Interviewer: The target is a bacterial Xcc1710-like domain-containing protein: MKFHLADDAGLNLFTGYDIDYVAVNHQHYQASLIVLPDRIVETWPPQSFAALGAAHFEAILEFMPEIVLLGTGSTLRFPHPRLTDALIRAYIGVEVMDTPAACRTYNILASEGRKVAAALLLG

The starting design is a 68-residue minibinder: SGFPVSEKKIEEIADMLEKQLPDDQDEIARFVPIEEGKYVSARLFRKDGEWILALIPFVEKEEDEENQ

A model of the two together, with the target as the first chain:
């Protein structure tokens, strides 16, 4: 098949990560955030996994994604199921993984045109 | 920072995506390992009647060694 190369995908994609930051389109972010293909929400409040509450997941409803990827930092942690009830009742998929895996999975789903939200904790 | 992807590797990624693209779809994406800690988000999609291959580098660890 003939194709043309491009170096800009026209959407938010992760370009790197480390324990204390993620990079989106080569820009570094050092605090918790939500990344969607068309916007970045830098004001997502939880500072740590222990600080997660139901309201933090309920805030994601505003964007009505098909799926939420929760990146729990450098290690995998599972939130209590009741924290994600609002998303589940709205038929929004929720996947829990460490933050590096969330960045990788987000890039795949966003590149396929899926309406994915990556809600990321760092550290 | 980005990293170069060889012409040979680009062709391999394009061939892989083409083989995996369902006949009734005009878009496919894969996250392709290149070497340890370095990946490419690869998206093959149709735009304006032509196929576009977008390759976005992803580096798992980036060290800033420029501190004085």

Where do they meet?

Designer: Binder strand 3 pairs with the target backbone at H4 and A6, then at T15 and Y17. Binder helix 1 covers target M1, F3 and L5, while strands 1 and 2 face the target helix bearing R104, N107, I108, S111 and E112. All structures and outcomes here are computed predictions, untested by experiment.

Interviewer: What does S41→T do in binder strand 2?

Designer: It outperforms the start in silico and becomes the baseline, the design on which further substitutions are made. Serine hydrogen-bonds to target N107, whereas threonine here rests against target L13. Its extra methyl group may suit that nonpolar neighbour.

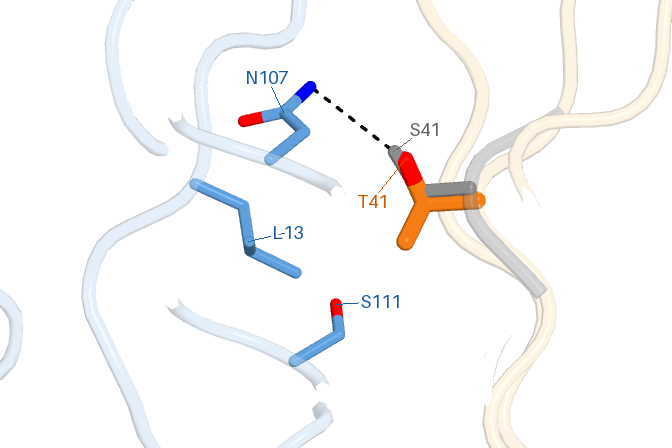
S41→T, with the old side chain gray, the new one orange, and target L13, N107 and S111 blue. Each close-up shows one of several predicted models, with close polar atoms joined by dashes; the text follows the consensus of the predictions, so the two can differ.

Interviewer: And F31→T, in binder strand 1?

Designer: That is expected to reduce affinity. Phenylalanine spans target R104, N107 and I108, but threonine reaches only I108, probably leaving too much of the helix uncovered.

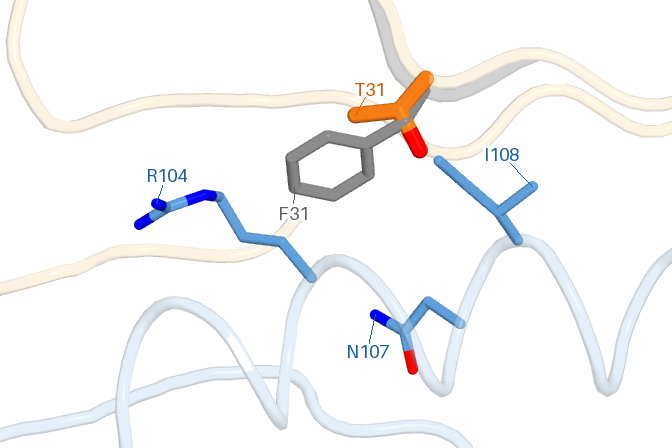
F31→T beside target R104, N107 and I108.

Interviewer: What about A29→V on the same strand?

Designer: It is inferior by the score. Both side chains touch target S111, so that contact doesn't explain the difference. Branched valine may be too bulky here.

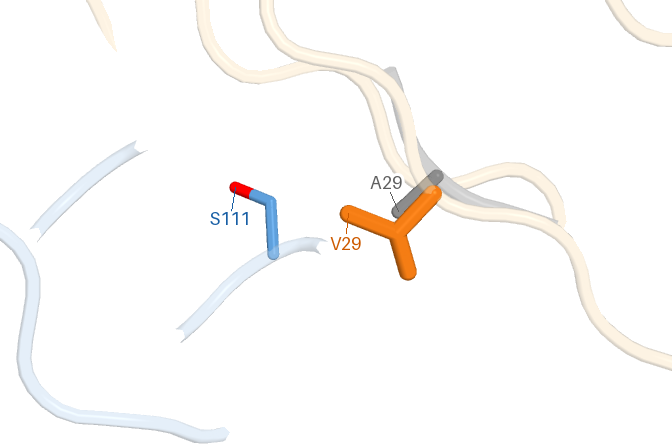
A29→V near target S111, with the old binder overlaid on the new pose.

Interviewer: How does I52→Y fare in binder strand 3?

Designer: It is expected to enhance affinity, and it joins the baseline. Isoleucine only grazes target H4 and A6, while tyrosine lies against both. Contacts also change elsewhere, with binder I10 moving from target L5 to F3, so the ring itself may not be the cause.

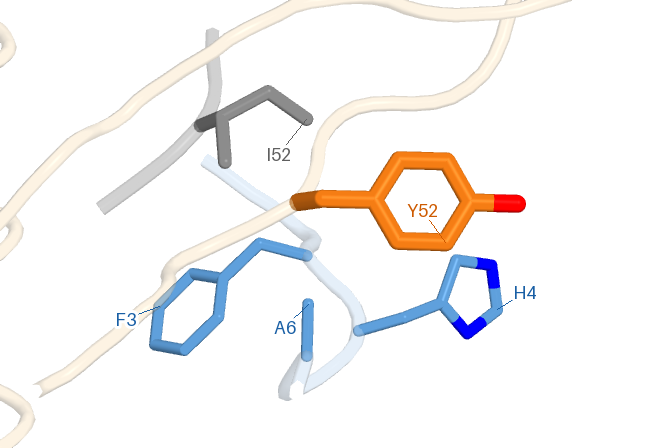
I52→Y with target F3, H4 and A6.

Interviewer: And A54→I, further along?

Designer: The score is about level, so alanine stays. Isoleucine keeps the contact with target A6 and adds A9, but binder F31 loses target N107 and binder T41 loses target L13. The gains and losses may cancel.

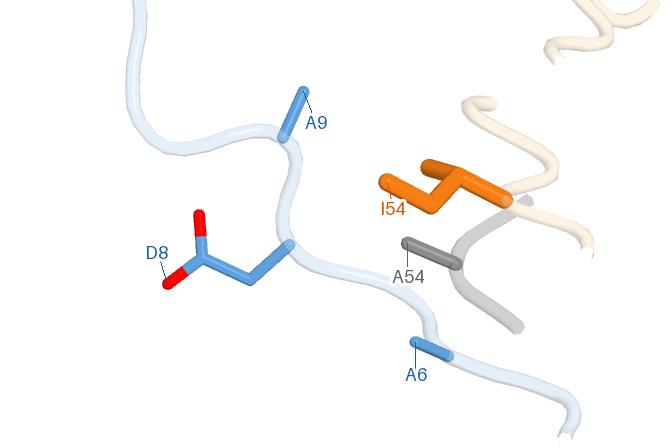
A54→I beside target A6, D8 and A9.

Interviewer: What happens with R43→T in binder strand 2?

Designer: This variant is superior by the score and becomes the baseline. Arginine reaches target A9 and hydrogen-bonds to its backbone. Threonine instead meets target S111, while binder A29 gains a backbone hydrogen bond to target E112. The shorter side chain may let the sheet settle against the target helix.

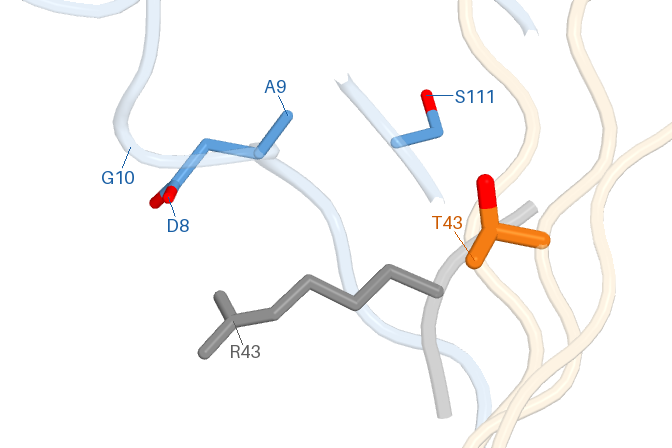
R43→T with target D8, A9, G10 and S111.

Interviewer: Back at binder position 52, what about Y52→N?

Designer: It performs much like the baseline in silico, and tyrosine is retained. Tyrosine leans on target H4, whereas asparagine only brushes F3 and H4. Binder E50 gains contact with that histidine, perhaps compensating. An aromatic ring seems optional here.

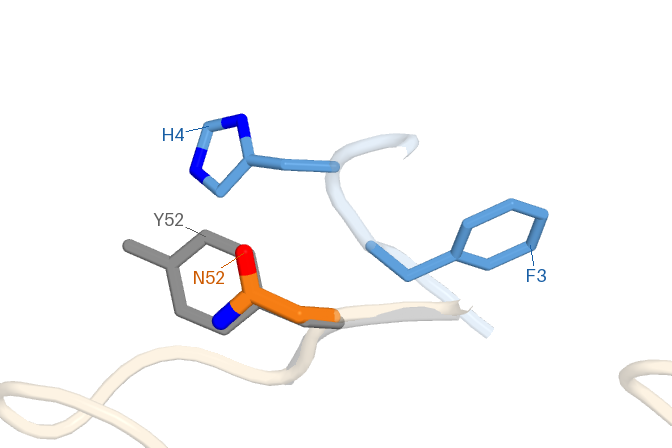
Y52→N near target F3 and H4.

Interviewer: How does F31→V compare?

Designer: It underperforms in silico. Valine keeps target I108 but loses R104, and binder A29 loses its hydrogen bond to target E112. A small nonpolar side chain apparently cannot replace the ring.

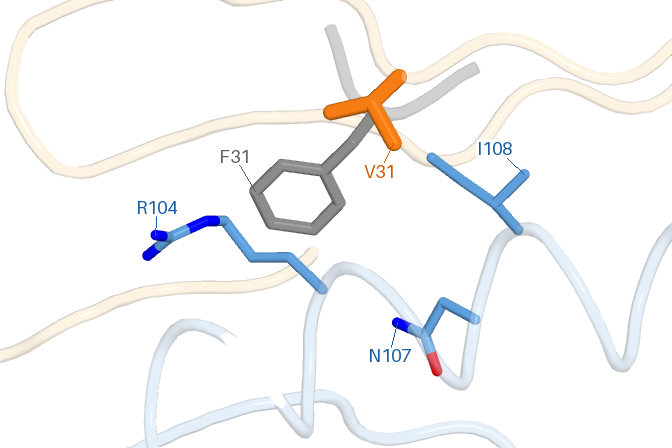
F31→V facing target R104, N107 and I108.

Interviewer: What of E27→I in binder strand 1?

Designer: It is expected to help and is carried forward. Both residues touch target E112, and the other contacts are unchanged. The likely benefit is removing a negative charge beside that glutamate.

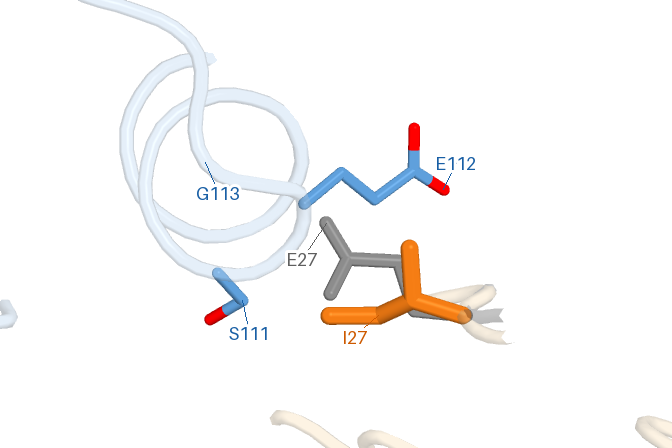
E27→I with target S111, E112 and G113.

Interviewer: And I10→T, in binder helix 1?

Designer: Predicted affinity hardly changes, so isoleucine remains. Threonine holds on to target F3 but gives up L5. A new hydrogen bond from binder D15 to the backbone of target M1 may offset that loss.

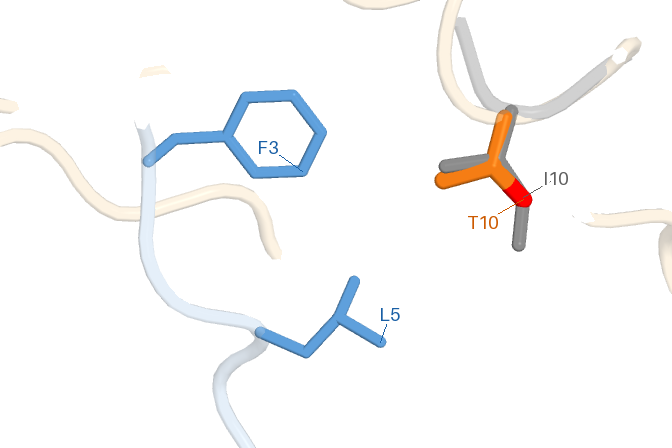
I10→T beside target F3 and L5.

Interviewer: What does E63→K do in the binder's tail?

Designer: It roughly ties by the score and is not adopted. Glutamate touches target I19 but sits near the like charge of target D18. Lysine makes no lasting contact, so it may shed a repulsion and a useful contact together.

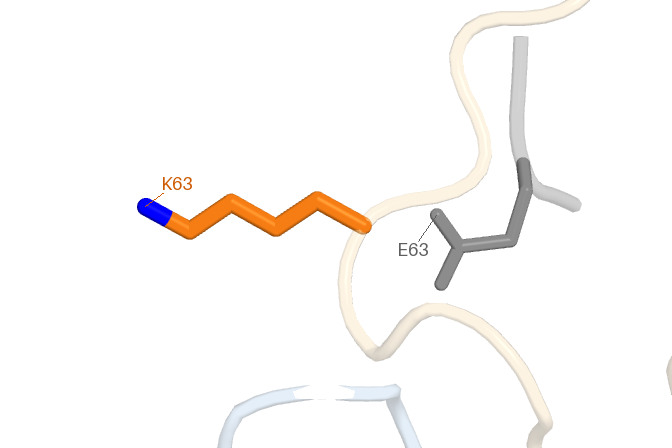
E63→K, with the old binder overlaid on the new pose and no target residue near enough to draw.

Interviewer: How about A29→R?

Designer: That is expected to hurt. Arginine reaches target L11 and S111 and hydrogen-bonds to the backbone of target A9. However, target E112 loses its hydrogen bond to the binder backbone here, its salt bridge with binder R30 and its contact with binder I27. Together with valine, this suggests that the position needs a small residue.

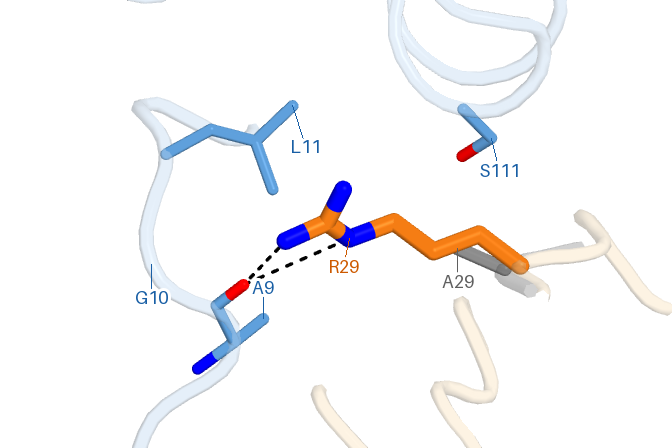
A29→R with target A9, G10, L11 and S111, the old binder overlaid on the new pose.

Interviewer: And L53→K, in binder strand 3?

Designer: It underperforms by a wide margin in silico. Leucine nestles against target F3 and L5 while its backbone pairs with target H4 and A6. With lysine, the binder cannot be placed reliably. Burying a charge in that nonpolar patch would plausibly disrupt the strand pairing too.

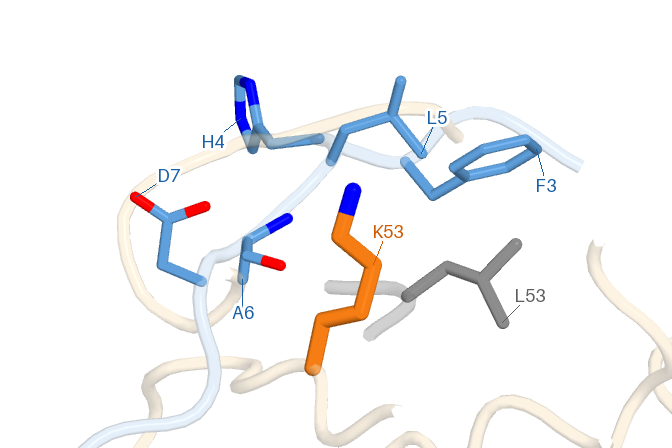
L53→K overlaid on the earlier pose, with target F3, H4, L5, A6 and D7.

Interviewer: What about P57→L on that strand?

Designer: It is inferior by the score. Proline skims target F14, T15 and H26. Leucine forms a backbone hydrogen bond with T15, but the pose shifts, and binder A29 and R30 lose their hold on target E112. Proline's rigidity may maintain a strand shape that suits the wider interface.

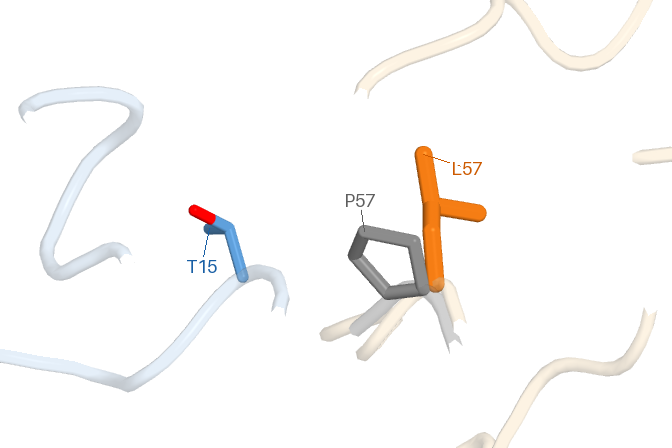
P57→L near target T15, with the old binder overlaid on the new pose.

Interviewer: How does L53→W fare?

Designer: It is expected to reduce affinity. Tryptophan preserves the backbone pairing and the contact with target L5, but loses target F3. Binder I10 also loses F3, and binder L44 loses target M1, suggesting that the large ring fits this cluster poorly.

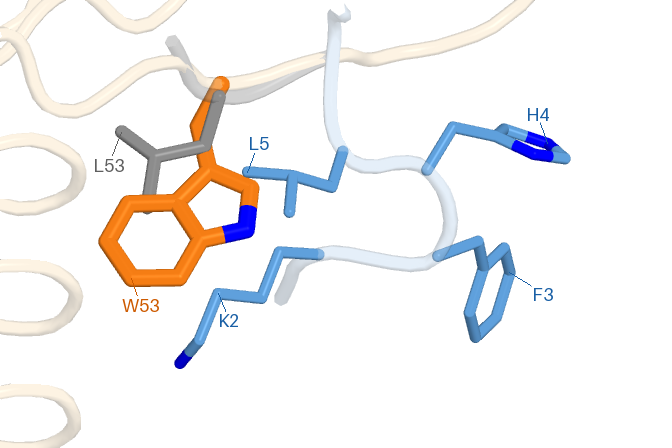
L53→W beside target K2, F3, H4 and L5.

Interviewer: And E18→D, in binder helix 1?

Designer: It is essentially neutral in silico, so glutamate stays. Either acid touches target M1, and the difference in length seems unimportant.

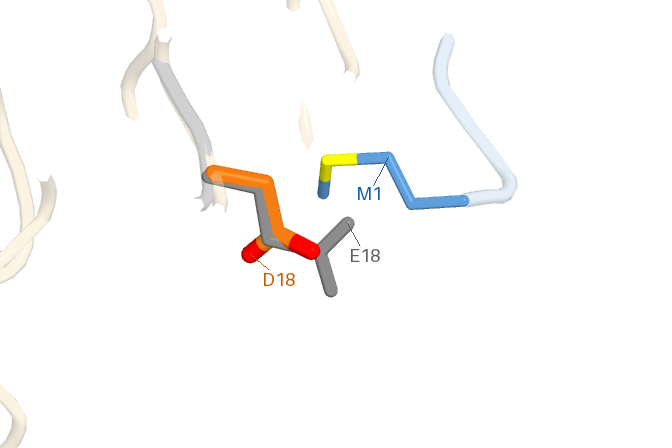
E18→D next to target M1.

Interviewer: What does F31→L do?

Designer: It underperforms in silico. Leucine touches target R104 and I108 just as phenylalanine does, and binder E60 gains a salt bridge with R104, so the contacts don't account for the result. Given threonine and valine, I infer that a broad, flat ring fits this helix surface better.

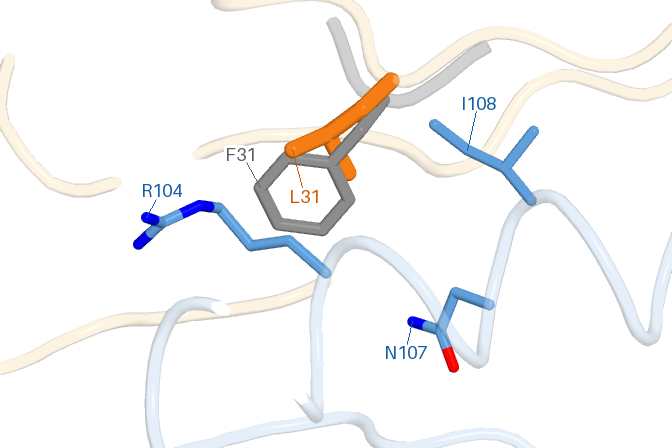
F31→L with target R104, N107 and I108.

Interviewer: How does I27→K compare?

Designer: It is comparable by the score, and isoleucine is kept. Both contact target E112. That fits the idea that avoiding a negative charge matters more here than being hydrophobic, although a positive charge brings no evident bonus.

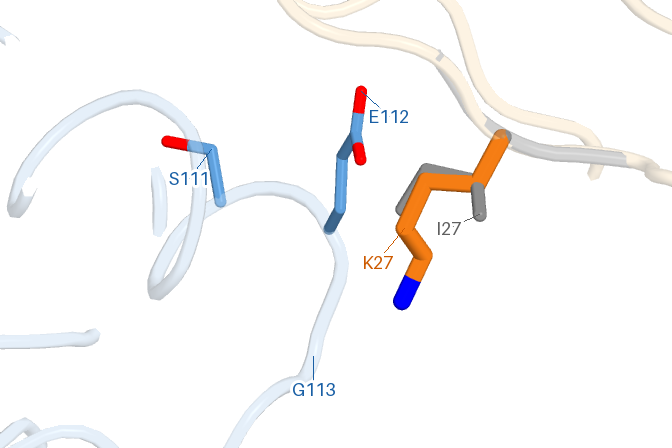
I27→K beside target S111, E112 and G113.

Interviewer: And L55→E, in binder strand 3?

Designer: It is expected to hurt severely. Leucine has no persistent target contact in the baseline, yet glutamate leaves the binding pose uncertain. Lost contacts can't explain that. Perhaps leucine supports the binder's own fold, or a charge is poorly tolerated so near the paired strands.

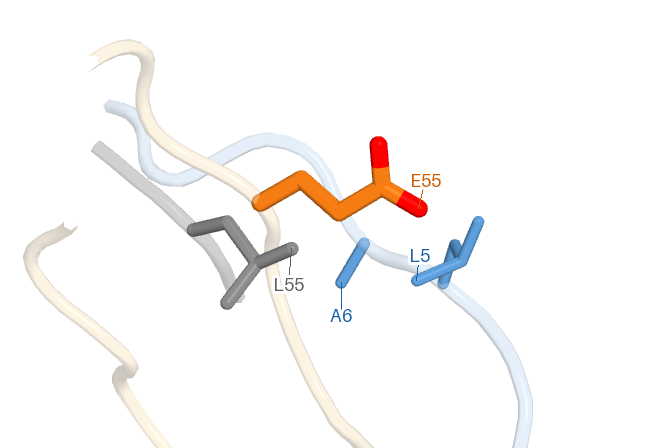
L55→E overlaid on the earlier pose, with target L5 and A6.

Interviewer: Which design ranks highest overall?

Designer: The one combining S41→T, I52→Y, R43→T and E27→I. It far outperforms the start in silico, and its interface is predicted with confidence.

Its sequence is: SGFPVSEKKIEEIADMLEKQLPDDQDIIARFVPIEEGKYVTATLFRKDGEWYLALIPFVEKEEDEENQ

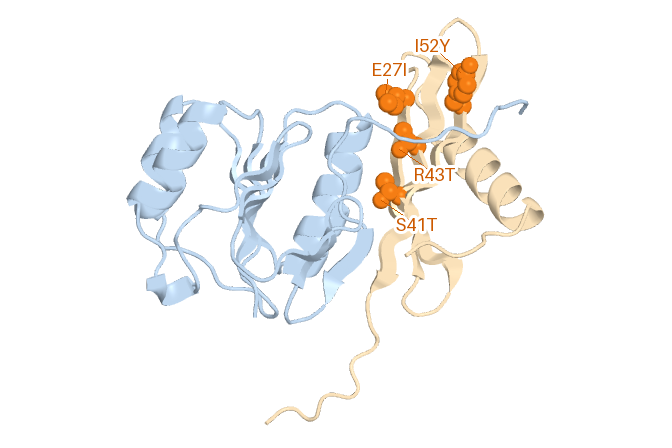
The whole final complex, with the target pale blue, the binder pale orange and the side chains that differ from the start as orange spheres.

Interviewer: So what does this target want from a binder?

Designer: The predictions favor a long strand that pairs with two stretches of target backbone. Binder W51 and L53 pair with target H4 and A6, and binder V59 and K61 with target T15 and Y17. Between them, binder F58 covers target F14 through Y17 and C103, though no variant tests it. Leucine is preferred at binder position 53, against target F3 and L5, and also at binder position 55. The charged replacements at those two positions carry the largest predicted penalties, while tryptophan at 53 and leucine in place of binder P57 cost less.

Against the target helix, the favored binder has an aromatic ring at 31, a small residue at 29, threonines at 41 and 43, and no negative charge at 27, beside target E112. Binder positions 10, 18 and 63 tolerate the alternatives tried, and 52 accepts tyrosine or asparagine. The predictions also argue against adding a local contact at the expense of the binder's existing bonds to target E112.